# Nanobody side chains against proteinase inhibitor I36 SMPI

The target was proteinase inhibitor I36 SMPI, from Streptomycetaceae.

Target sequence: MRTTTPATMLTAATLAAATVLLPTAAPAAGAAAVPRGTCGPGELCLWGKPDYRGARQTHELFRVEIQNCVPLPPGTDAQSLVNRLGRPVTTYQSDECEETGEFETYPGDGTWIPQSPHRVRAFKVWER

Starting nanobody, numbered sequentially rather than by an antibody scheme: DVQLVESGGGLVQPGGSLRLSCAASGRTISDFNMGWFRQAPGKEREFVVAIVPDGTIYDAVSLEGRFTISRDNAKNTVYLQINSLRPEDTAVYYCASTPFTKPFTVRDPSYYEYWGQGTLVTVSS

A model of the two together, with the target as the first chain:
């Protein structure tokens, strides 16, 4: 008689606990490593977090009109970037590329900025 | 805090090949942007090739792919393979580096913090 169903409940509980281990879905963020294959030739790559981490967006040279303000998608910004466009790029804190806020110009092809001095909301690509 | 020593330079014939080595000490090269530059007599130092920790490689288009960089993290060494050597490749070749955590422009020598002493490559018949 010891219907001690408890055993049944115990087993269920233990299994649930084991599944929690999946966790380690816990991000490897703590072991943040150098991103691999992150920015291709002819691209401007922008990341939402410093050190090339977080949500990444790419902008291709042939899709960007020279000297035009290109705002990032609404609700996004960037804190690190790689310029592989082969053109100089100015990044702006202003989403309208206004120079009343912070901005910085980076040389083309092969410029790596692990910590932008401002949150990037827009950019311009120059011919130069 | 990083020291770089190039080796493997010497006299080679046109059309030949040569591999230069850059042995690093003090810190592991896996955390550094590594580049090769060269300086011919009477000319400014010019970019040859570089490798970024993520494996991205940059080269000088004018060198027509004759220069290849590779990295051996276990030996803490970077290599420059030079193929189809020409007399105009005669130069002192320098290994250079800067931490991946710092901003840098790959082709601009002013962004590289650490430099080797250079190794001379002479291409003549």
């Amino acid at each position: 008689m010891r219907t001690t169903t408890p055993a049944t409940m115990l087993t269920a509980a233990t299994l649930a606990a084991a599944t929690v281990l999946l966790p380690t879905a816990a991000p490897a963020a703590g072991a943040a490593a150098v991103p691999r294959g992150t920015c291709g030739p002819g691209e401007l790559c922008l990341w939402g977090k410093p050190d090339y981490r977080g949500a990444r967006q790419t902008h291709e040279l042939f899709r960007v009109e020279i000297q035009n303000c290109v705002p990032l998608p609404p609700g996004t910004d960037a804190q690190s970037l790689v310029n592989r466009l082969g053109r100089p790029v100015t990044t702006y804190q202003s989403d309208e590329c206004e120079e009343t806020g912070e901005f910085e110009t980076y040389p083309g092809d092969g410029t790596w900025i692990p910590q932008s001095p401002h949150r990037v909301r827009a950019f311009k690509v120059w011919e130069r | 805090d990083v020291q770089l020593v190039e080796s493997g330079g010497g006299l080679v014939q046109p059309g030949g090949s040569l591999r230069l080595s850059c042995a690093a000490s003090g810190r592991t090269i896996s955390d550094f942007n590594m580049g090769w530059f060269r300086q011919a007599p009477g000319k400014e130092r010019e970019f040859v090739v570089a490798i970024v920790p993520d494996g991205t490689i940059y080269d000088a288009v004018s060198l027509e792919g004759r220069f290849t960089i590779s990295r051996d993290n276990a030996k803490n060494t970077v290599y420059l393979q030079i193929n189809s050597l020409r007399p105009e490749d005669t130069a002192v070749y320098y290994c250079a580096s800067t931490p991946f955590t710092k901003p840098f422009t790959v082709r601009d020598p002013s962004y590289y913090e650490y430099w080797g002493q250079g190794t001379l490559v002479t291409v003549s018949s």

All structures and binding changes here were computed, not measured.

## 1. T56R

Computed against the starting design, T56R was strongly negative for binding. Binder Thr56, in CDR2, had only grazed target Arg84 and Trp112, and the variant could not be placed reliably. A long, positive side chain may have crowded this spot or repelled Arg84. The starting design remained the parent, the best design so far.

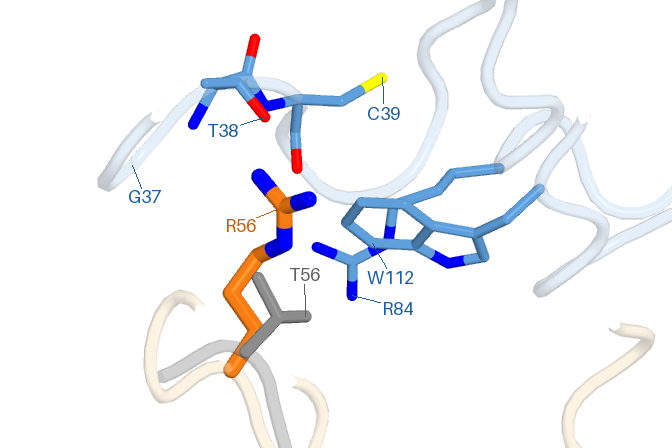
T56R overlaid on the parent's pose near target Arg84 and Trp112, with the old side chain gray, the new one orange and target residues blue. Each close-up shows one of several predicted models, with close polar atoms joined by dashes; some don't hold up in repeat predictions, and the text doesn't count them.

## 2. D54E+F104S+T105R

D54E+F104S+T105R probably impaired binding severely. In the parent, Asp54 of CDR2 and Phe104 of CDR3 lay against target Trp112, Phe104 also hydrogen-bonded to it backbone to backbone, and Thr105 hydrogen-bonded to target Thr111. No dependable complex emerged for the variant. Losing the aromatic ring was a plausible cost, but the replacements could not be judged separately.

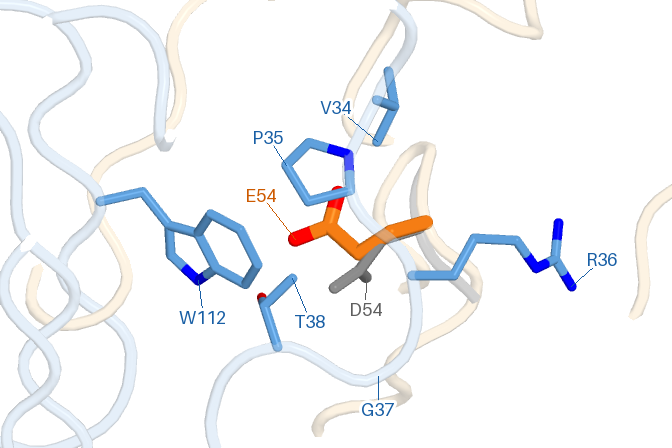
D54E overlaid on the parent's pose, near target Arg36 and Trp112.

## 3. V52F+Y58N+V106I

When V52F+Y58N+V106I was applied, predicted binding fell sharply. Binder Val52 had touched target Trp112, Tyr58 had hydrogen-bonded to Trp112 and touched target Gly110, and Val106 had shared a backbone hydrogen bond with Gly110. Larger residues at 52 and 106 may not have fitted, though the variant's position was too uncertain to tell. The parent was kept.

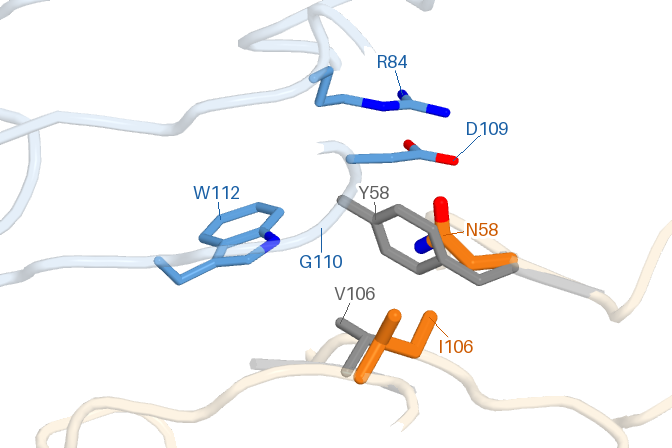
V106I and Y58N overlaid on the parent's pose, near target Gly110 and Trp112.

## 4. P53N

The P53N variant underperformed the parent in modelled binding and was dropped. Pro53 in CDR2 had rested on target Val34, whereas asparagine found no lasting partner. Binder Phe100 also lost target Val34 and Tyr52, while Tyr58 switched its hydrogen bond from target Trp112 to Arg84 and settled against Trp112. Position 53 seemed to prefer a nonpolar side chain.

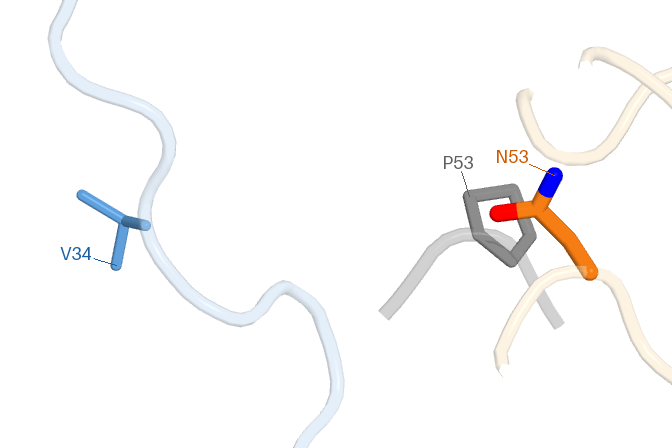
P53N beside target Val34.

## 5. G55E+Y58N+T98I

G55E+Y58N+T98I was computed to be positive for binding and became the parent. Where Gly55 in CDR2 had made no stable contact, Glu55 formed a salt bridge with target Arg84 and touched Pro41. Binder Asn58 gave up the tyrosine's contacts, and position 98 in CDR3 had no steady partner before or after.

The binder also shifted: its Ile57 met target Trp112, its Pro53 and Phe100 met target Arg36, and Phe100 left Tyr52 and Trp112. The new charge pair was an attractive explanation, but no design isolated it.

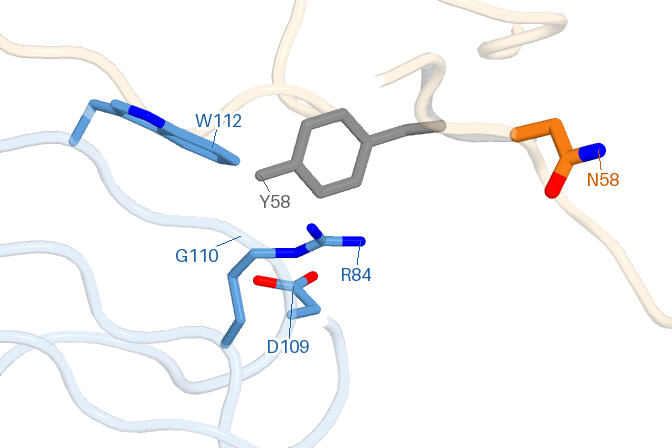
Y58N near target Arg84, Gly110 and Trp112.

## 6. I57D+P103L+V106G

I57D+P103L+V106G probably weakened binding greatly, and no trustworthy pose was found. Binder Ile57 had leaned on target Trp112, Pro103 on Ile113 and Pro114, and Val106 on Gly110 and Trp112. A charge beside the indole, lost nonpolar surface or a floppier CDR3 could each have contributed. None of these replacements was retained.

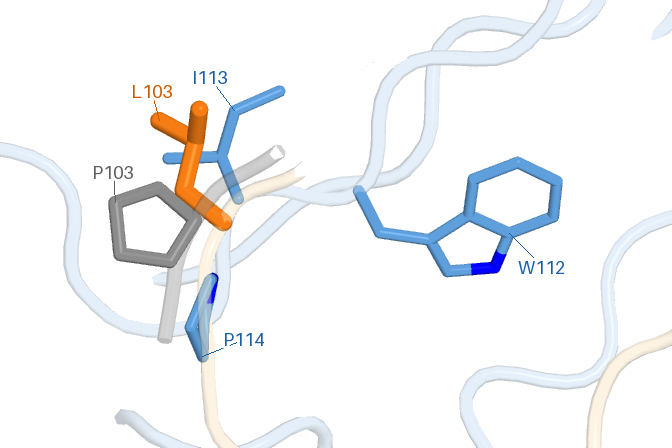
P103L near target Trp112, Ile113 and Pro114.

## 7. F100L

With F100L applied, predicted binding stayed about flat. Phe100 in CDR3 had lain against target Arg36; leucine merely brushed target Pro114, and binder Pro53 lost Arg36 too. These contacts apparently added little in this parent. Phe100 stayed.

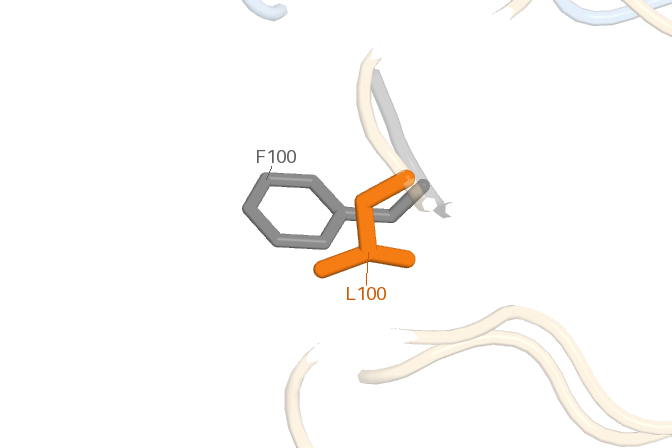
F100L with the parent overlaid on the new pose and no target residue close enough to draw.

## 8. P53L

The P53L variant outperformed the parent in predicted binding and was carried forward. Binder Pro53 had touched target Arg36, while leucine reached target Tyr52 instead. A longer nonpolar side chain probably suited that aromatic ring, consistent with the poorer showing of polar asparagine in the earlier parent.

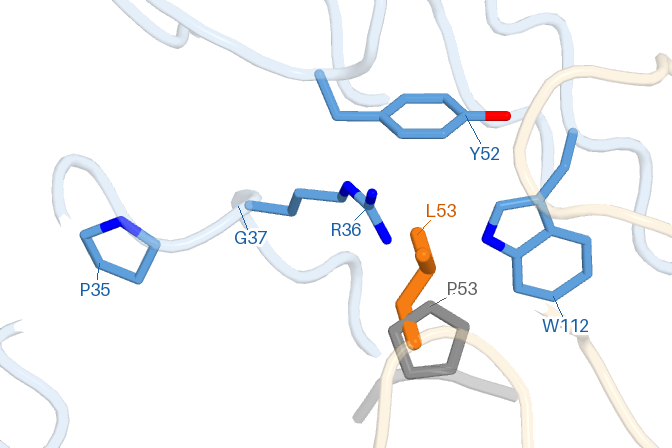
P53L near target Arg36, Tyr52 and Trp112.

## 9. L53F

Computed against the leucine parent, L53F was positive for binding. Binder Phe53 kept target Tyr52 and added Arg36 and Gly37. Its broad, flat ring presumably covered more of these target loops than leucine could. This design became the parent.

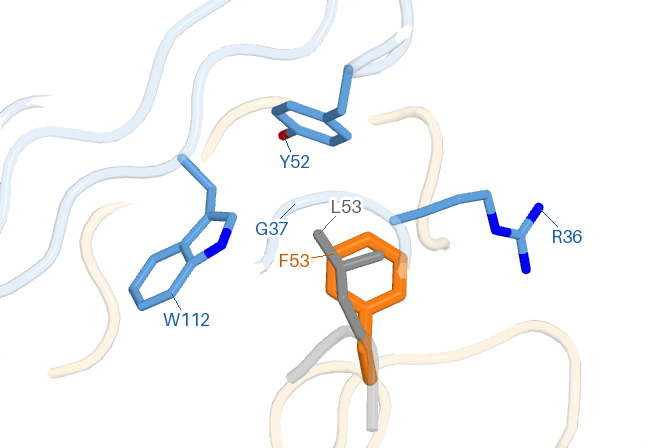
L53F among target Arg36, Gly37 and Tyr52.

## 10. K102Y+F104W+T105Q

K102Y+F104W+T105Q probably did major harm to binding and was discarded. In CDR3, Lys102 had only skimmed target Trp112 and Pro114, but Phe104 and Thr105 had held the target strand at Trp112 and Thr111. Bulkier residues might have disrupted that close fit, although the prediction offered no reliable arrangement to inspect.

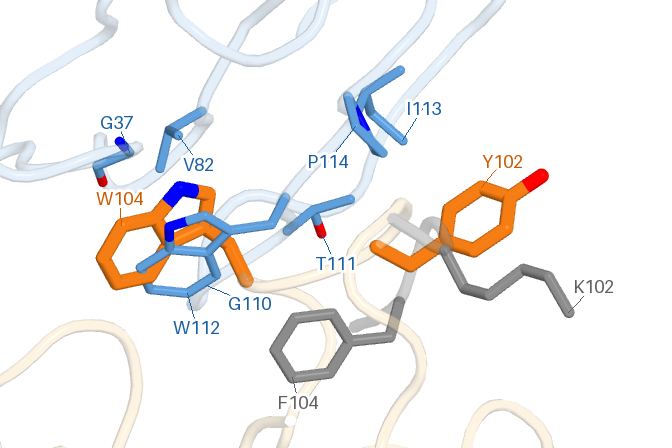
F104W and K102Y overlaid on the parent's pose, near target Thr111, Trp112 and Pro114.

## 11. F53Y+P103Y+F104L

When F53Y+P103Y+F104L was introduced, expected binding dropped steeply. Binder Tyr53 kept the phenylalanine's partners and added target Trp112, while Tyr103 kept target Ile113 and exchanged Pro114 for Tyr106 and Thr111. Binder Leu104 retained the backbone bond to Trp112 but no longer nestled against it, and Thr105 lost its hydrogen bond to Thr111. The new contacts apparently could not offset a disturbed CDR3, though no single replacement could be blamed. The parent stood.

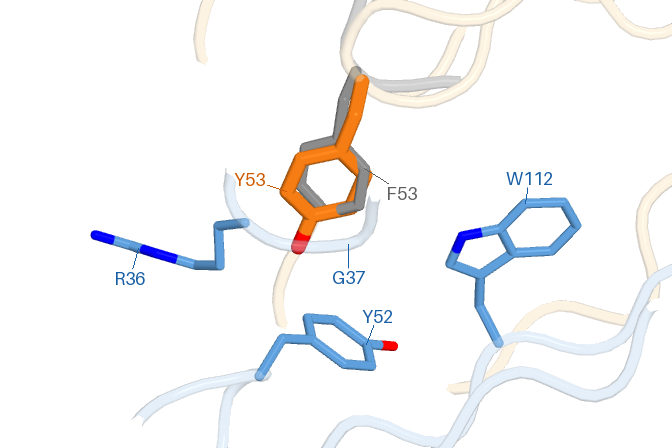
F53Y among target Arg36, Gly37, Tyr52 and Trp112.

## 12. I57V

The I57V variant roughly paralleled the parent in modelled binding. Shorter by a carbon, this CDR2 side chain went from resting on target Trp112 to just grazing it and Arg84. Meanwhile, binder Glu55 gained a hydrogen bond to the backbone of target Cys39, which may have compensated. Ile57 was kept.

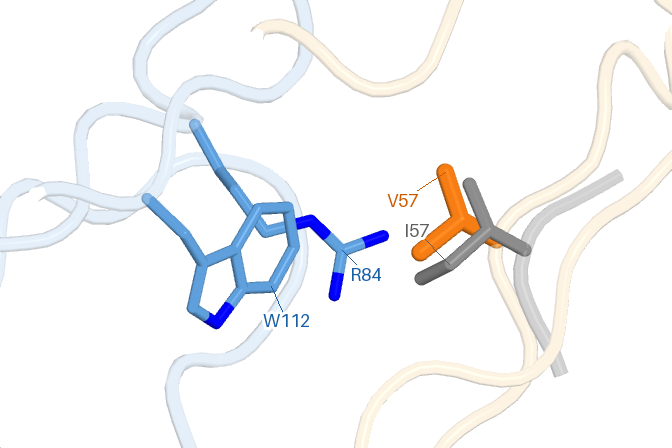
I57V near target Arg84 and Trp112.

## 13. V106P

V106P was computed to be negative for binding relative to the parent. Proline still touched target Trp112, but lost both the packing and the backbone hydrogen bond that binder Val106 had made with target Gly110. Proline lacks an amide hydrogen and restricts the backbone, and either property could have spoiled CDR3's pairing with the strand. Val106 remained.

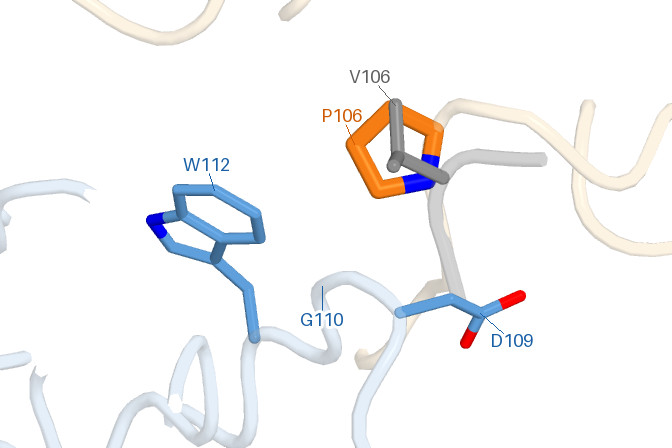
V106P near target Asp109, Gly110 and Trp112.

## 14. T101A

T101A probably made no real difference to binding and was not adopted. Thr101 in CDR3 had lightly touched target Pro114 and Gln115, and alanine still brushed Pro114. The hydroxyl seemed dispensable at this edge of the interface.

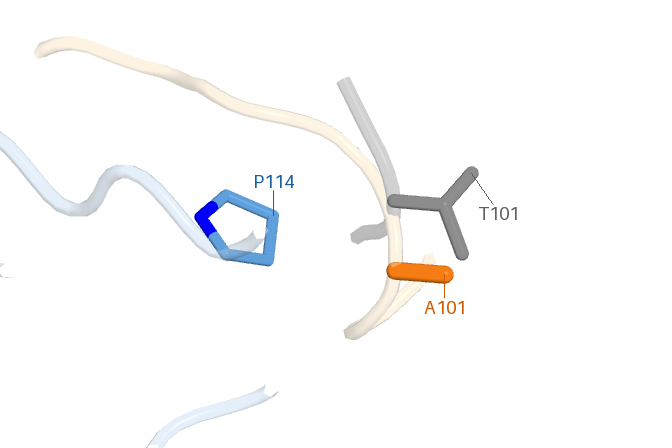
T101A beside target Pro114.

## 15. F53I+F104T+T105W

With F53I+F104T+T105W applied, predicted binding fell far below that of the parent, which was retained. Binder Ile53 kept target Arg36 and Tyr52 but lost Gly37, and Thr104 preserved only the backbone bond to target Trp112. Binder Trp105 traded target Thr111 for a hydrogen bond to Asp109 and contact with Pro107, while Pro103 lost target Ile113. As in design 11, backbone pairing seemed insufficient without the surrounding side-chain fit, though the individual costs were unresolved.

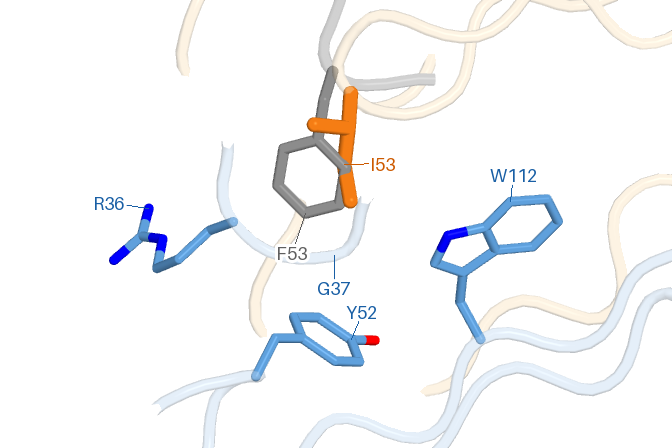
F53I near target Arg36, Gly37 and Tyr52.

## What the target wanted

The best design was design 9, which carried P53F+G55E+Y58N+T98I. Its predicted binding was far better than the start's, and its interface was modelled with confidence.

Final sequence: DVQLVESGGGLVQPGGSLRLSCAASGRTISDFNMGWFRQAPGKEREFVVAIVFDETINDAVSLEGRFTISRDNAKNTVYLQINSLRPEDTAVYYCASIPFTKPFTVRDPSYYEYWGQGTLVTVSS

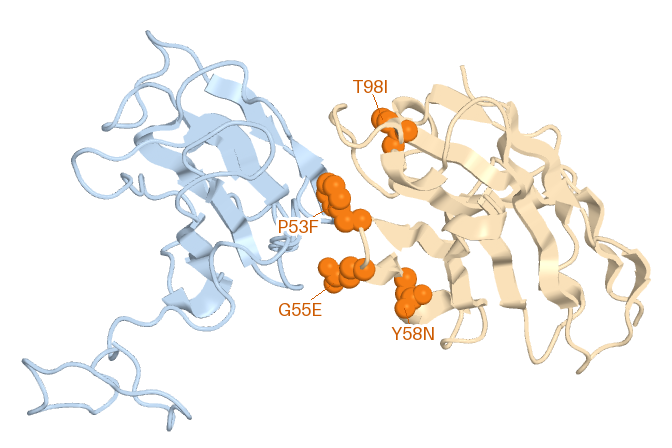
The final complex, with the target pale blue, the binder pale orange and side chains that differ from the start as orange spheres.

The predictions favored a CDR3 paired with the target strand from Gly110 to Ile113. Binder Phe104 and Val106 supplied backbone hydrogen bonds and nonpolar packing, the small, polar Thr105 bonded to target Thr111, Pro103 lay against target Ile113 and Pro114, and Arg107 bonded to the backbone of target Asp109.

In CDR2, they favored a large nonpolar residue at 53, with phenylalanine against target Arg36, Gly37 and Tyr52 the best single replacement. Aliphatic residues at binder positions 52 and 57 met target Trp112. Acidic Glu55 paired with target Arg84, although its benefit was seen only together with Y58N and T98I.

Binder positions 57, 100 and 101 tolerated smaller side chains without gain. The predictions disfavored asparagine at 53, proline at 106, and every tested combination that replaced Phe104 or Val106, even when new contacts appeared.